User: The target is protein-L-isoaspartate(D-aspartate) O-methyltransferase from Rhizoctonia solani.

Target sequence: MAWACSGKTNIELVNNMLNAGLFKSELVGEALRRVDRANYVRNKHEAYYDSPQSIGHAATISAPHMHAHATEYLLPLLTPGAKVLDVGSGSGYTCAIFHHLVNPTGTEGGKVVGIEHISELVDWSIENLKRDGLGAHIESGAIKMVCGDGRLGEP

Starting binder sequence: QRPEDHLIVPYMPRDGQPLAASLSPEDMEDGDVIMAQASDAPRYQTPEYLEEVRREVVAALRAVGIEVKNFRFISAEELLERRRRQ

Predicted structure:
Amino acid sequence: MAWACSGKTNIELVNNMLNAGLFKSELVGEALRRVDRANYVRNKHEAYYDSPQSIGHAATISAPHMHAHATEYLLPLLTPGAKVLDVGSGSGYTCAIFHHLVNPTGTEGGKVVGIEHISELVDWSIENLKRDGLGAHIESGAIKMVCGDGRLGEP
Amino acid sequence: QRPEDHLIVPYMPRDGQPLAASLSPEDMEDGDVIMAQASDAPRYQTPEYLEEVRREVVAALRAVGIEVKNFRFISAEELLERRRRQ
């Protein structure tokens, strides 16, 4: 269900969420502004619509307001230099947000590992992160996208 | 306690409250995982949702070489209390 925070640009979307009280921290707002949601969705015309969207393979990117709320909740754990395992990394959107929180200047030694069991989504997430200007951080290992296959967790 | 030595394991829900674990090196060696539940929206913390979280987090940890022997959920307040004691 789409909500009142929708915008025409990434910055407008983030400002609408701030004004609606979905996050309060300047750090959260800065991270969300640095991650252009259009790079992580299939349909760019709906990129800044405040609703979840299918990304294929029975997977979903959560609504922007859910990411804002969750990031605010997680902020005390996502400090510069932190090491993060992002479970179900999907499009890579959440990994990018976490990256900017744990590596705000790029020198803090923070690391984000995104893990996804669908290999097509892993490949797509790498493309998305590169389009969003994070390719150097993939090359350095500050961001690593991993396919976790079915051998782990077999019944 | 060295916060930079912890592995932070967030779970970003599609329509529920976020959960997170903060694993010390000792937690990772012992296979102990404690996920803090969101305290302010219990309707999104159904047993079915929590079992899904457990399954996905355990699979992800094993995929990066971390064995899980004990997995449980606690409140965010209890997690903070445990960290103050350690």

Advisor: Every structure and outcome discussed here is a computed prediction, and none comes from a binding measurement.

User: The first candidate is Leu61Phe. Leu61, in the binder's second helix, rests against target Leu85. What does an aromatic ring do there?

Advisor: It is predicted to destabilize the complex greatly. Phe61 still reaches target Leu85, but binder Val64 loses its contact with that residue. The ring is probably too bulky for a spot that several side chains share. The starting sequence remains the working design.

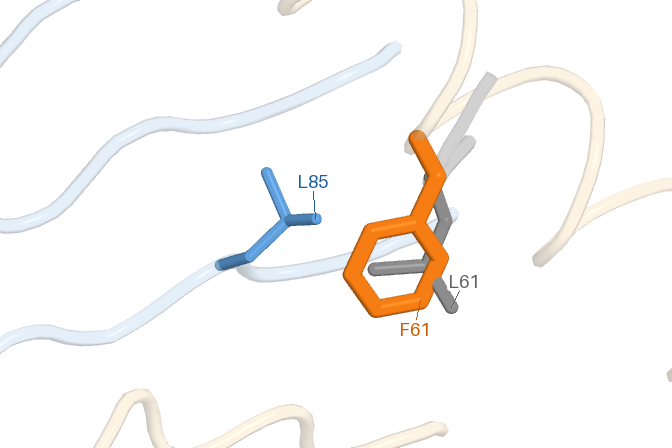
Leu61Phe beside target Leu85, with the old side chain in gray, the new one in orange and the target in blue. These views use one predicted model apiece and draw its polar contacts as dashes; some don't hold up in repeat predictions, and the text doesn't count them.

User: What about Leu7Trp with Ala36His? Leu7, on the binder's first strand, lies against target Lys83, Val84 and Leu85, while Ala36, on its third strand, grazes target Tyr73.

Advisor: This is a much poorer predicted binder. Trp7 keeps those contacts and adds target Val113, and His36 settles against Tyr73. However, binder Ala60 loses target Ile115 and binder Leu61 loses target Leu85. The added bulk may push the second helix away, though neither substitution can be blamed alone.

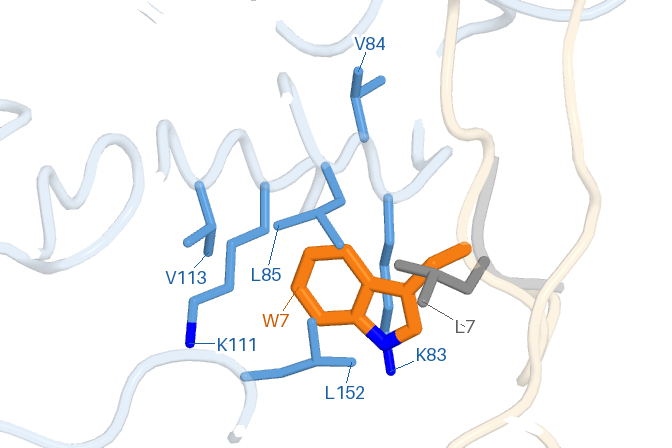
Leu7Trp among target Lys83, Val84, Leu85 and Val113.

User: Next come Glu4Lys, Glu56Arg and Ala60Asp. Binder Glu4, in a loop, skims target Gly81 and Lys83. In the binder's second helix, Glu56 just reaches target Val87, and Ala60 sits against Val87 and Ile115.

Advisor: Predicted affinity decreases sharply. Lys4 stays peripheral, Arg56 has no lasting contact, and Asp60 keeps only target Val87. Binder Val64 also loses target Leu85. Placing a carboxylate against hydrophobic side chains is a plausible cost, but the other two charge changes may contribute.

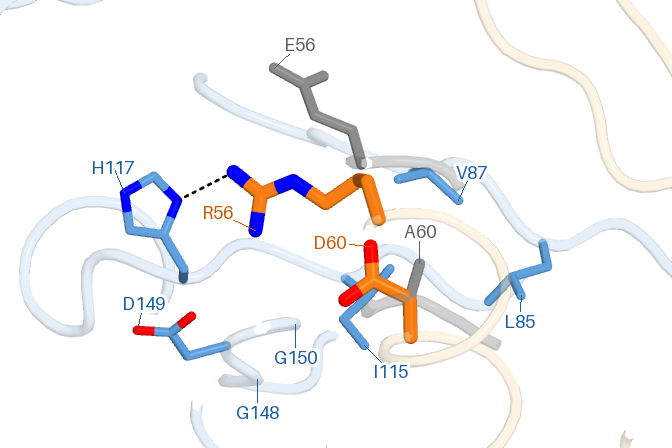
Ala60Asp and Glu56Arg near target Leu85, Val87 and Ile115.

User: How do Ile8Thr and Leu61Ile fare? Binder Ile8 nestles against target Leu77 and Val84, and its backbone hydrogen-bonds to those of target Lys83 and Leu85. Binder Leu61 touches Leu85.

Advisor: The pair is far inferior by the score, and the binder shifts position. Ile61 still meets target Leu85, but Thr8 makes no stable contact and binder Leu7 loses Leu85. Threonine suits strands, yet it may be too small and polar to anchor this one. The different branching of Ile61 could also matter.

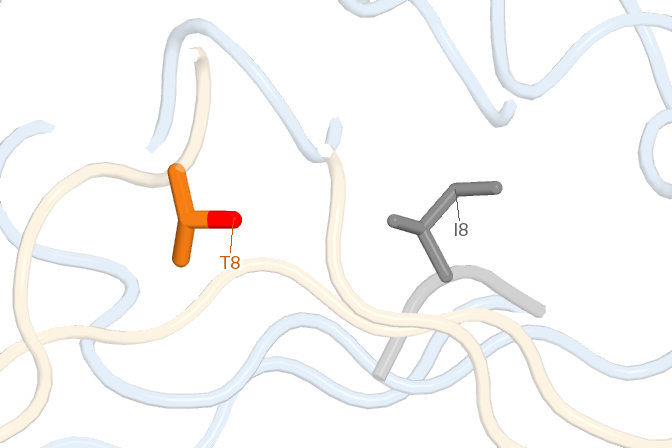
Ile8Thr, with the old binder laid onto the new pose and no target residue close enough to draw.

User: And Ile8Gln, Ala36Asp and Ala63Ser? Binder Ile8 pairs with the target's strand, Ala36 grazes target Tyr73, and Ala63, in the second helix, lightly touches target Ile115 and Gly148.

Advisor: Together they are predicted to diminish binding severely. The binder cannot be placed reliably, so there are no new contacts to describe. All three substitutions add polarity, and losing the hydrophobic anchor at position 8 is one reasonable suspect.

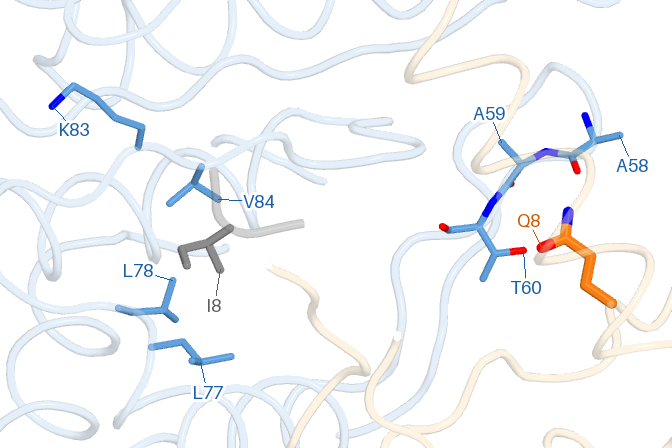
Ile8Gln laid onto the earlier design's pose, near target Leu77, Leu78 and Val84.

User: Consider His6Asn, Ala36Leu and Ala63Val. All three binder residues make only glancing contacts: loop residue His6 with target Lys83, Ala36 with Tyr73, and Ala63 with Ile115 and Gly148.

Advisor: This candidate is a far poorer predicted binder. Asn6 and Leu36 remain marginal, while Val63 fits against target Gly148 and Asp149. Binder Ala59 gains target Gly150, and binder Pro10 loses target Leu74. These modest changes do not explain so large a drop.

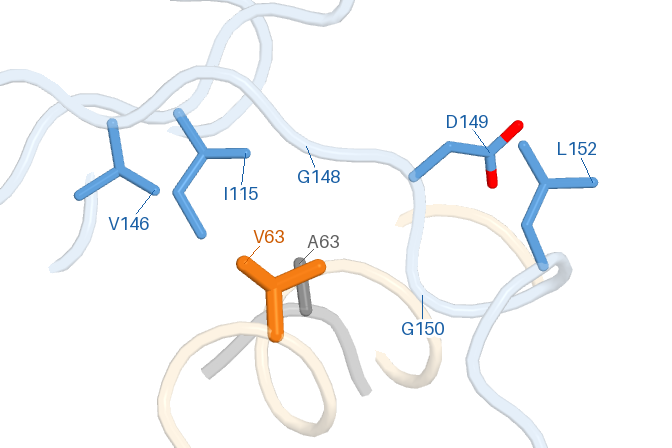
Ala63Val near target Ile115, Gly148 and Asp149.

User: What happens with Gly16Arg and Leu61Gln? Gly16, in a binder loop, brushes target Met66, and Leu61 leans on target Leu85.

Advisor: They are predicted to destabilize the complex heavily, and no dependable binding mode emerges. Glutamine would bring a polar amide to a hydrophobic contact, while arginine could crowd the loop or restrict its backbone. Either could be responsible.

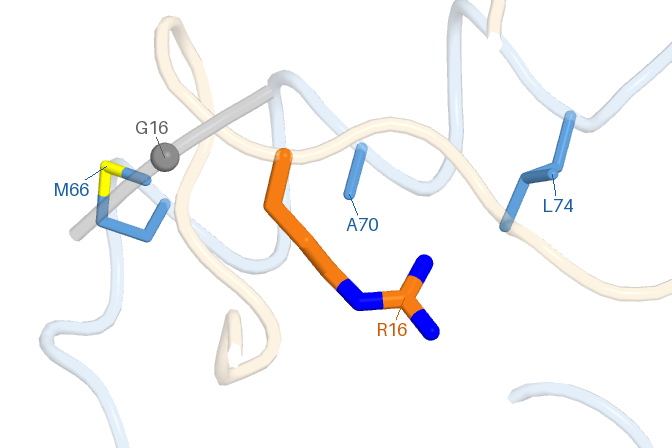
Gly16Arg laid onto the earlier design's pose, near target Met66, Ala70 and Leu74.

User: Now take Val9Ala, Ala60Arg and Arg83Phe. Binder Val9, on the first strand, contacts target Leu85, and binder Ala60 contacts Val87 and Ile115. The binder's own Arg83, in its third helix, has no consistent partner on the target.

Advisor: Predicted affinity decreases steeply, and the binder's placement becomes uncertain. Arginine seems ill suited to the hydrophobic spot that alanine occupies at position 60, and trimming Val9 may weaken the strand. Their effects cannot be separated from that of Phe83.

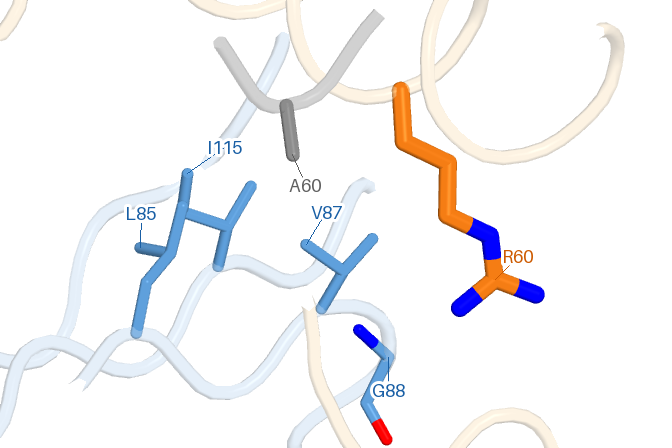
Ala60Arg near target Leu85, Val87 and Ile115.

User: What of Tyr11Leu with Met12Leu? Binder Tyr11, on the first strand, skims target Val87. Met12, in the loop just beyond, reaches target His67, Ala70, Thr94 and Phe98.

Advisor: By the score, this is greatly inferior. Leu11 remains marginal, and Leu12 holds none of methionine's contacts, although binder Arg83 picks up target Leu77. Leucine's shape may fit this site badly, but the loss of the Tyr11 ring could contribute too.

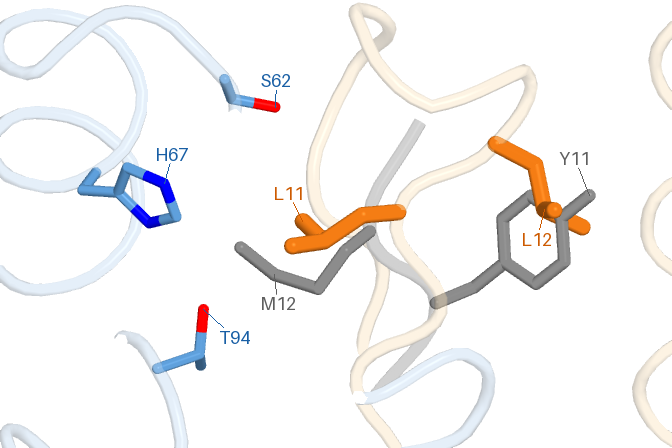
Met12Leu and Tyr11Leu, with the old binder laid onto the new pose, near target Ser62, His67 and Thr94.

User: How about Leu7Asp alone? Binder Leu7 lies along target Lys83, Val84 and Leu85.

Advisor: It is predicted to diminish binding drastically, leaving no trustworthy pose. Even with target Lys83 nearby, this site appears to need nonpolar surface. Aspartate is also a poor strand former, which may undermine the backbone pairing next door.

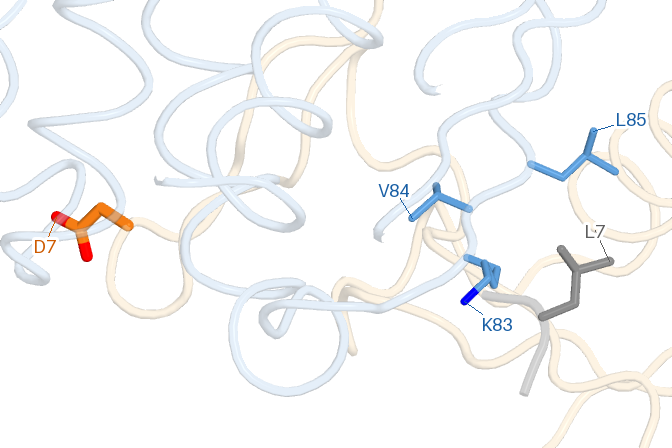
Leu7Asp laid onto the earlier design's pose, beside target Lys83, Val84 and Leu85.

User: And Pro10Ala alone? Pro10, on the binder's first strand, presses against target Leu74, Val84 and Phe98.

Advisor: This is predicted to stabilize the complex. Ala10 keeps the contact with target Phe98 and forms backbone hydrogen bonds with target Leu85 and Val87. Proline has no backbone NH to donate, so alanine probably lets the two strands pair further. That seems to outweigh binder Leu7 and Val9 both losing contact with Leu85. The working design now carries Pro10Ala.

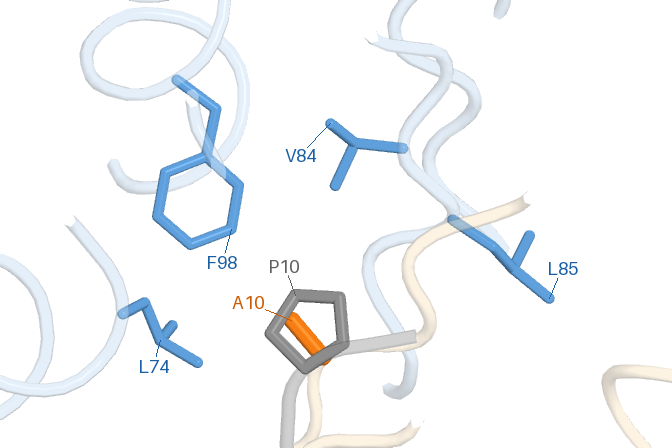
Pro10Ala among target Leu74, Val84, Leu85 and Phe98.

User: On that background, what do Ala59Gly, Ala63Val and Arg83His do? Binder Ala59, in the second helix, grazes target Gly150, and Ala63 now rests on Gly148. Binder Arg83 just reaches target Pro76 and Leu77.

Advisor: Predicted affinity increases. Val63 covers target Ile115, Gly148 and Asp149, His83 settles against Leu77, and Gly59 lightly touches Gly150 and Arg151. Elsewhere, binder Ile8 gains target Leu78, binder Ala20 gains Tyr73, and binder Gln17 hydrogen-bonds to His69, while binder Arg14 loses Thr60.

Fuller packing is a plausible reason. Still, Ala63Val also appears in an earlier, much poorer predicted binder, so the credit belongs to the group. All three substitutions join the working design.

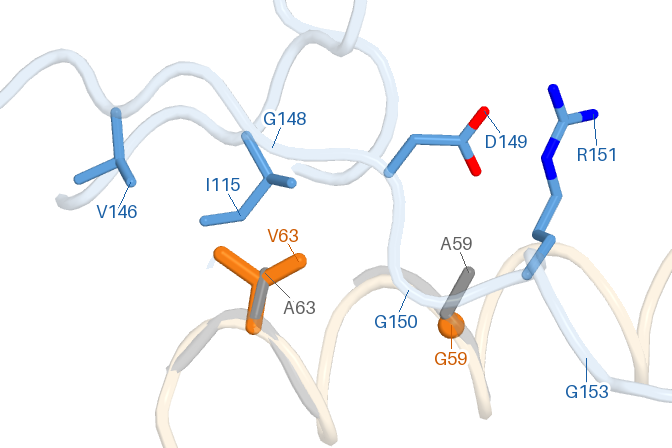
Ala63Val and Ala59Gly near target Ile115, Gly148, Asp149, Gly150 and Arg151.

User: What does Leu80Phe do? Leu80, in the binder's third helix, sits against target Pro76 and Leu77.

Advisor: Predicted affinity is essentially unchanged. Phe80 keeps both contacts and adds target Tyr73. The site apparently accepts either hydrophobic side chain without rewarding the extra contact, and the working design keeps leucine.

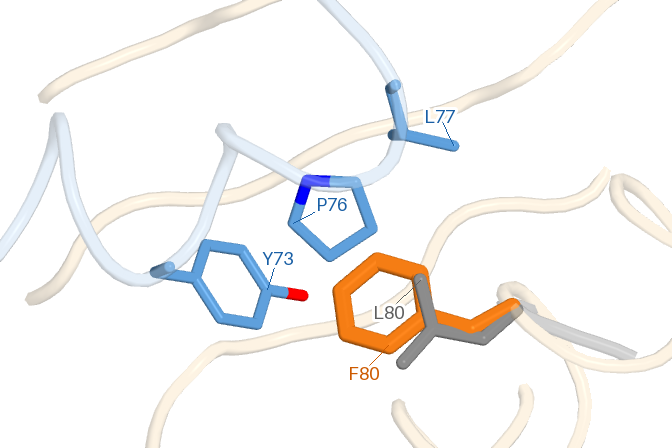
Leu80Phe beside target Tyr73, Pro76 and Leu77.

User: Next are Met12Ile, Arg14Pro and Gln17Asn, all in one binder loop. Met12 now touches target Met66, His67 and Ala70. Arg14 hydrogen-bonds to the backbone of target Ala58, and Gln17 to target His69.

Advisor: The candidate is about level by the score. Ile12 meets target Ala70 and Leu74, Pro14 brushes Ser62, and Asn17 has no lasting contact. Binder Arg55 gains target Arg151, while binder Ala20 loses Tyr73. The two hydrogen bonds may matter little, or the new packing may offset their loss. None of these substitutions is kept.

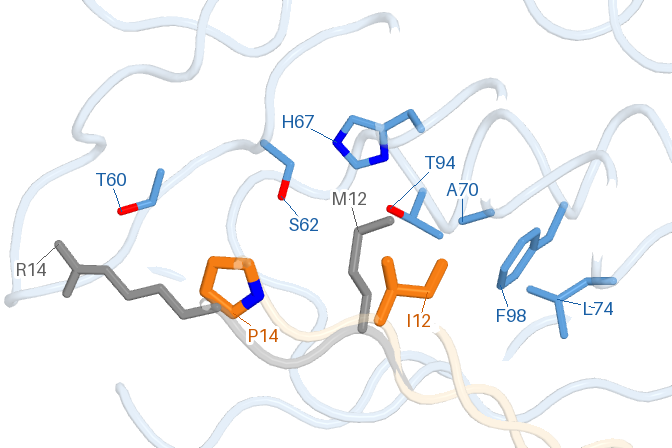
Met12Ile and Arg14Pro near target Ser62, His67, Ala70 and Leu74.

User: And Glu4Ser? In the working design, binder Glu4 makes a hydrogen bond through its backbone to target Lys83.

Advisor: It is predicted to leave binding about the same. Ser4 only skims Lys83, which suggests that neither that bond nor the negative charge contributes much. Glu4 stays.

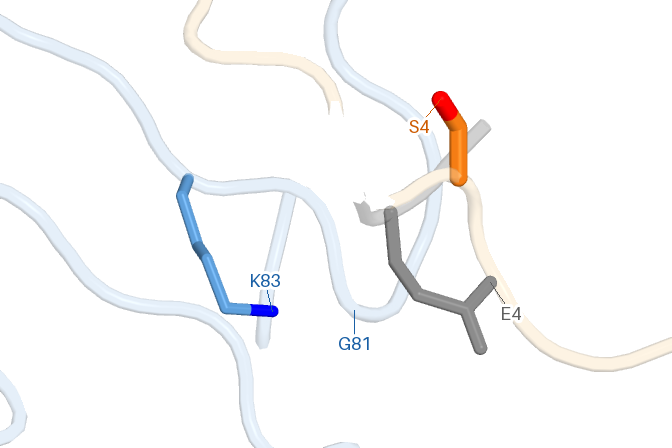
Glu4Ser near target Gly81 and Lys83.

User: What about Pro18Val with Ala76Thr? Pro18, in a binder loop, lies against target His69, Ala70 and Tyr73. Binder Ala76, in the third helix, grazes Tyr73.

Advisor: The pair is predicted to boost binding. Val18 contacts target Ala70, Tyr73 and Leu74, while Thr76 both leans on Tyr73 and hydrogen-bonds to it. Binder Gln17 loses its bond to target His69, and binder Ala20 and Ala36 lose a contact and a backbone hydrogen bond, respectively, with Tyr73.

Valine probably suits the hydrophobic face of this target helix, and threonine offers tyrosine both a methyl and a hydroxyl group. Their separate shares are unknown, and both enter the working design.

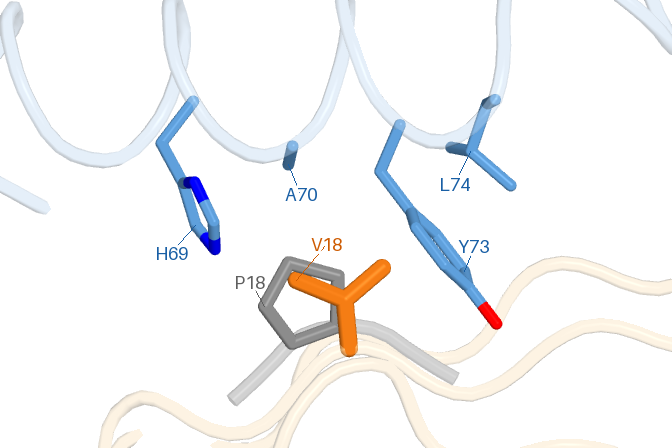
Pro18Val among target His69, Ala70, Tyr73 and Leu74.

User: How does Arg14Trp fare? Binder Arg14 hydrogen-bonds to the backbone of target Ala58.

Advisor: It is a comparable predicted binder. Trp14 gives up that bond and rests against target Thr60. Together with the proline candidate, this suggests a tolerant position. Arg14 is retained.

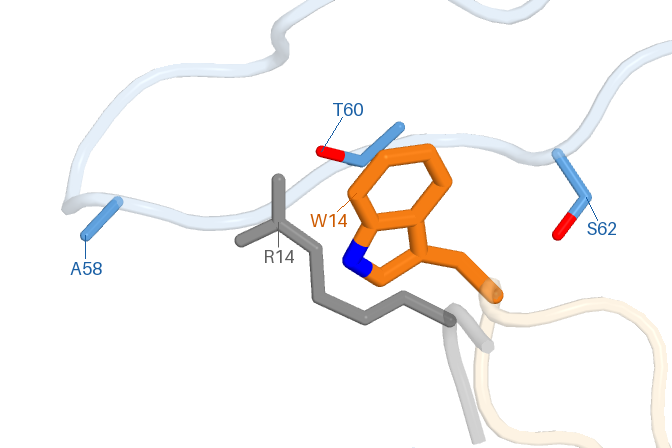
Arg14Trp near target Ala58, Thr60 and Ser62.

User: Which design comes out best overall, and what does this target want from a binder?

Advisor: The best carries Pro10Ala, Pro18Val, Ala59Gly, Ala63Val, Ala76Thr and Arg83His. It is a far better predicted binder than the starting design, and its interface is modelled with confidence.

Final sequence: QRPEDHLIVAYMPRDGQVLAASLSPEDMEDGDVIMAQASDAPRYQTPEYLEEVRREVVGALRVVGIEVKNFRFISTEELLERHRRQ

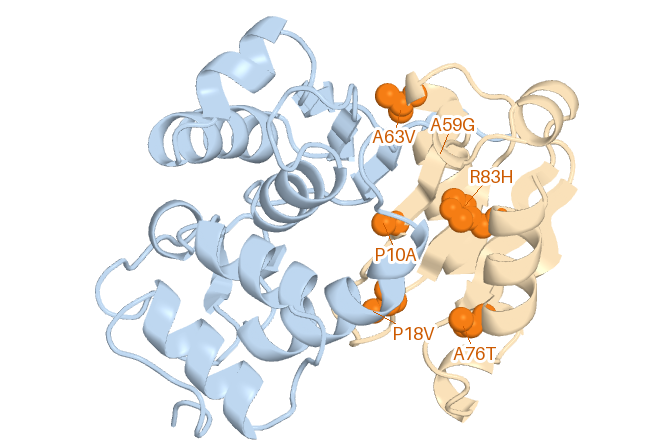
The final complex, with the target in pale blue, the binder in pale orange and the side chains that differ from the start as orange spheres.

Above all, the predictions favor a binder strand that pairs with the target's strand from Lys83 to Val87. That means hydrophobic side chains at binder positions 7 and 8, as Leu and Ile provide, and a residue with a free backbone NH, such as Ala, at 10.

In the binder's second helix, they favor compact nonpolar residues: Ala60, Leu61 and Val64 against target Leu85, Val87 and Ile115, with Val63 over target Gly148 and Asp149. Binder Glu52 and Glu56 form salt bridges with target Arg151, as does binder Arg62 with target Glu154, though no candidate isolates their value.

Along the target's helical stretch from Met66 to Leu77, the favored arrangement has hydrophobic binder residues at 12, 18 and 80, Thr76 hydrogen-bonded to target Tyr73, and His83 against target Leu77. Binder positions 4 and 14 appear flexible in what they accept.

The predictions argue most directly against Asp at binder position 7, Pro at 10 and Phe at 61. With less certainty, because these come in combinations, they also disfavor Trp at 7, polar residues at 8 or 61, Leu at 12 and charge at 60. Extra bulk is best avoided wherever it displaces a neighbor from the target's hydrophobic strands.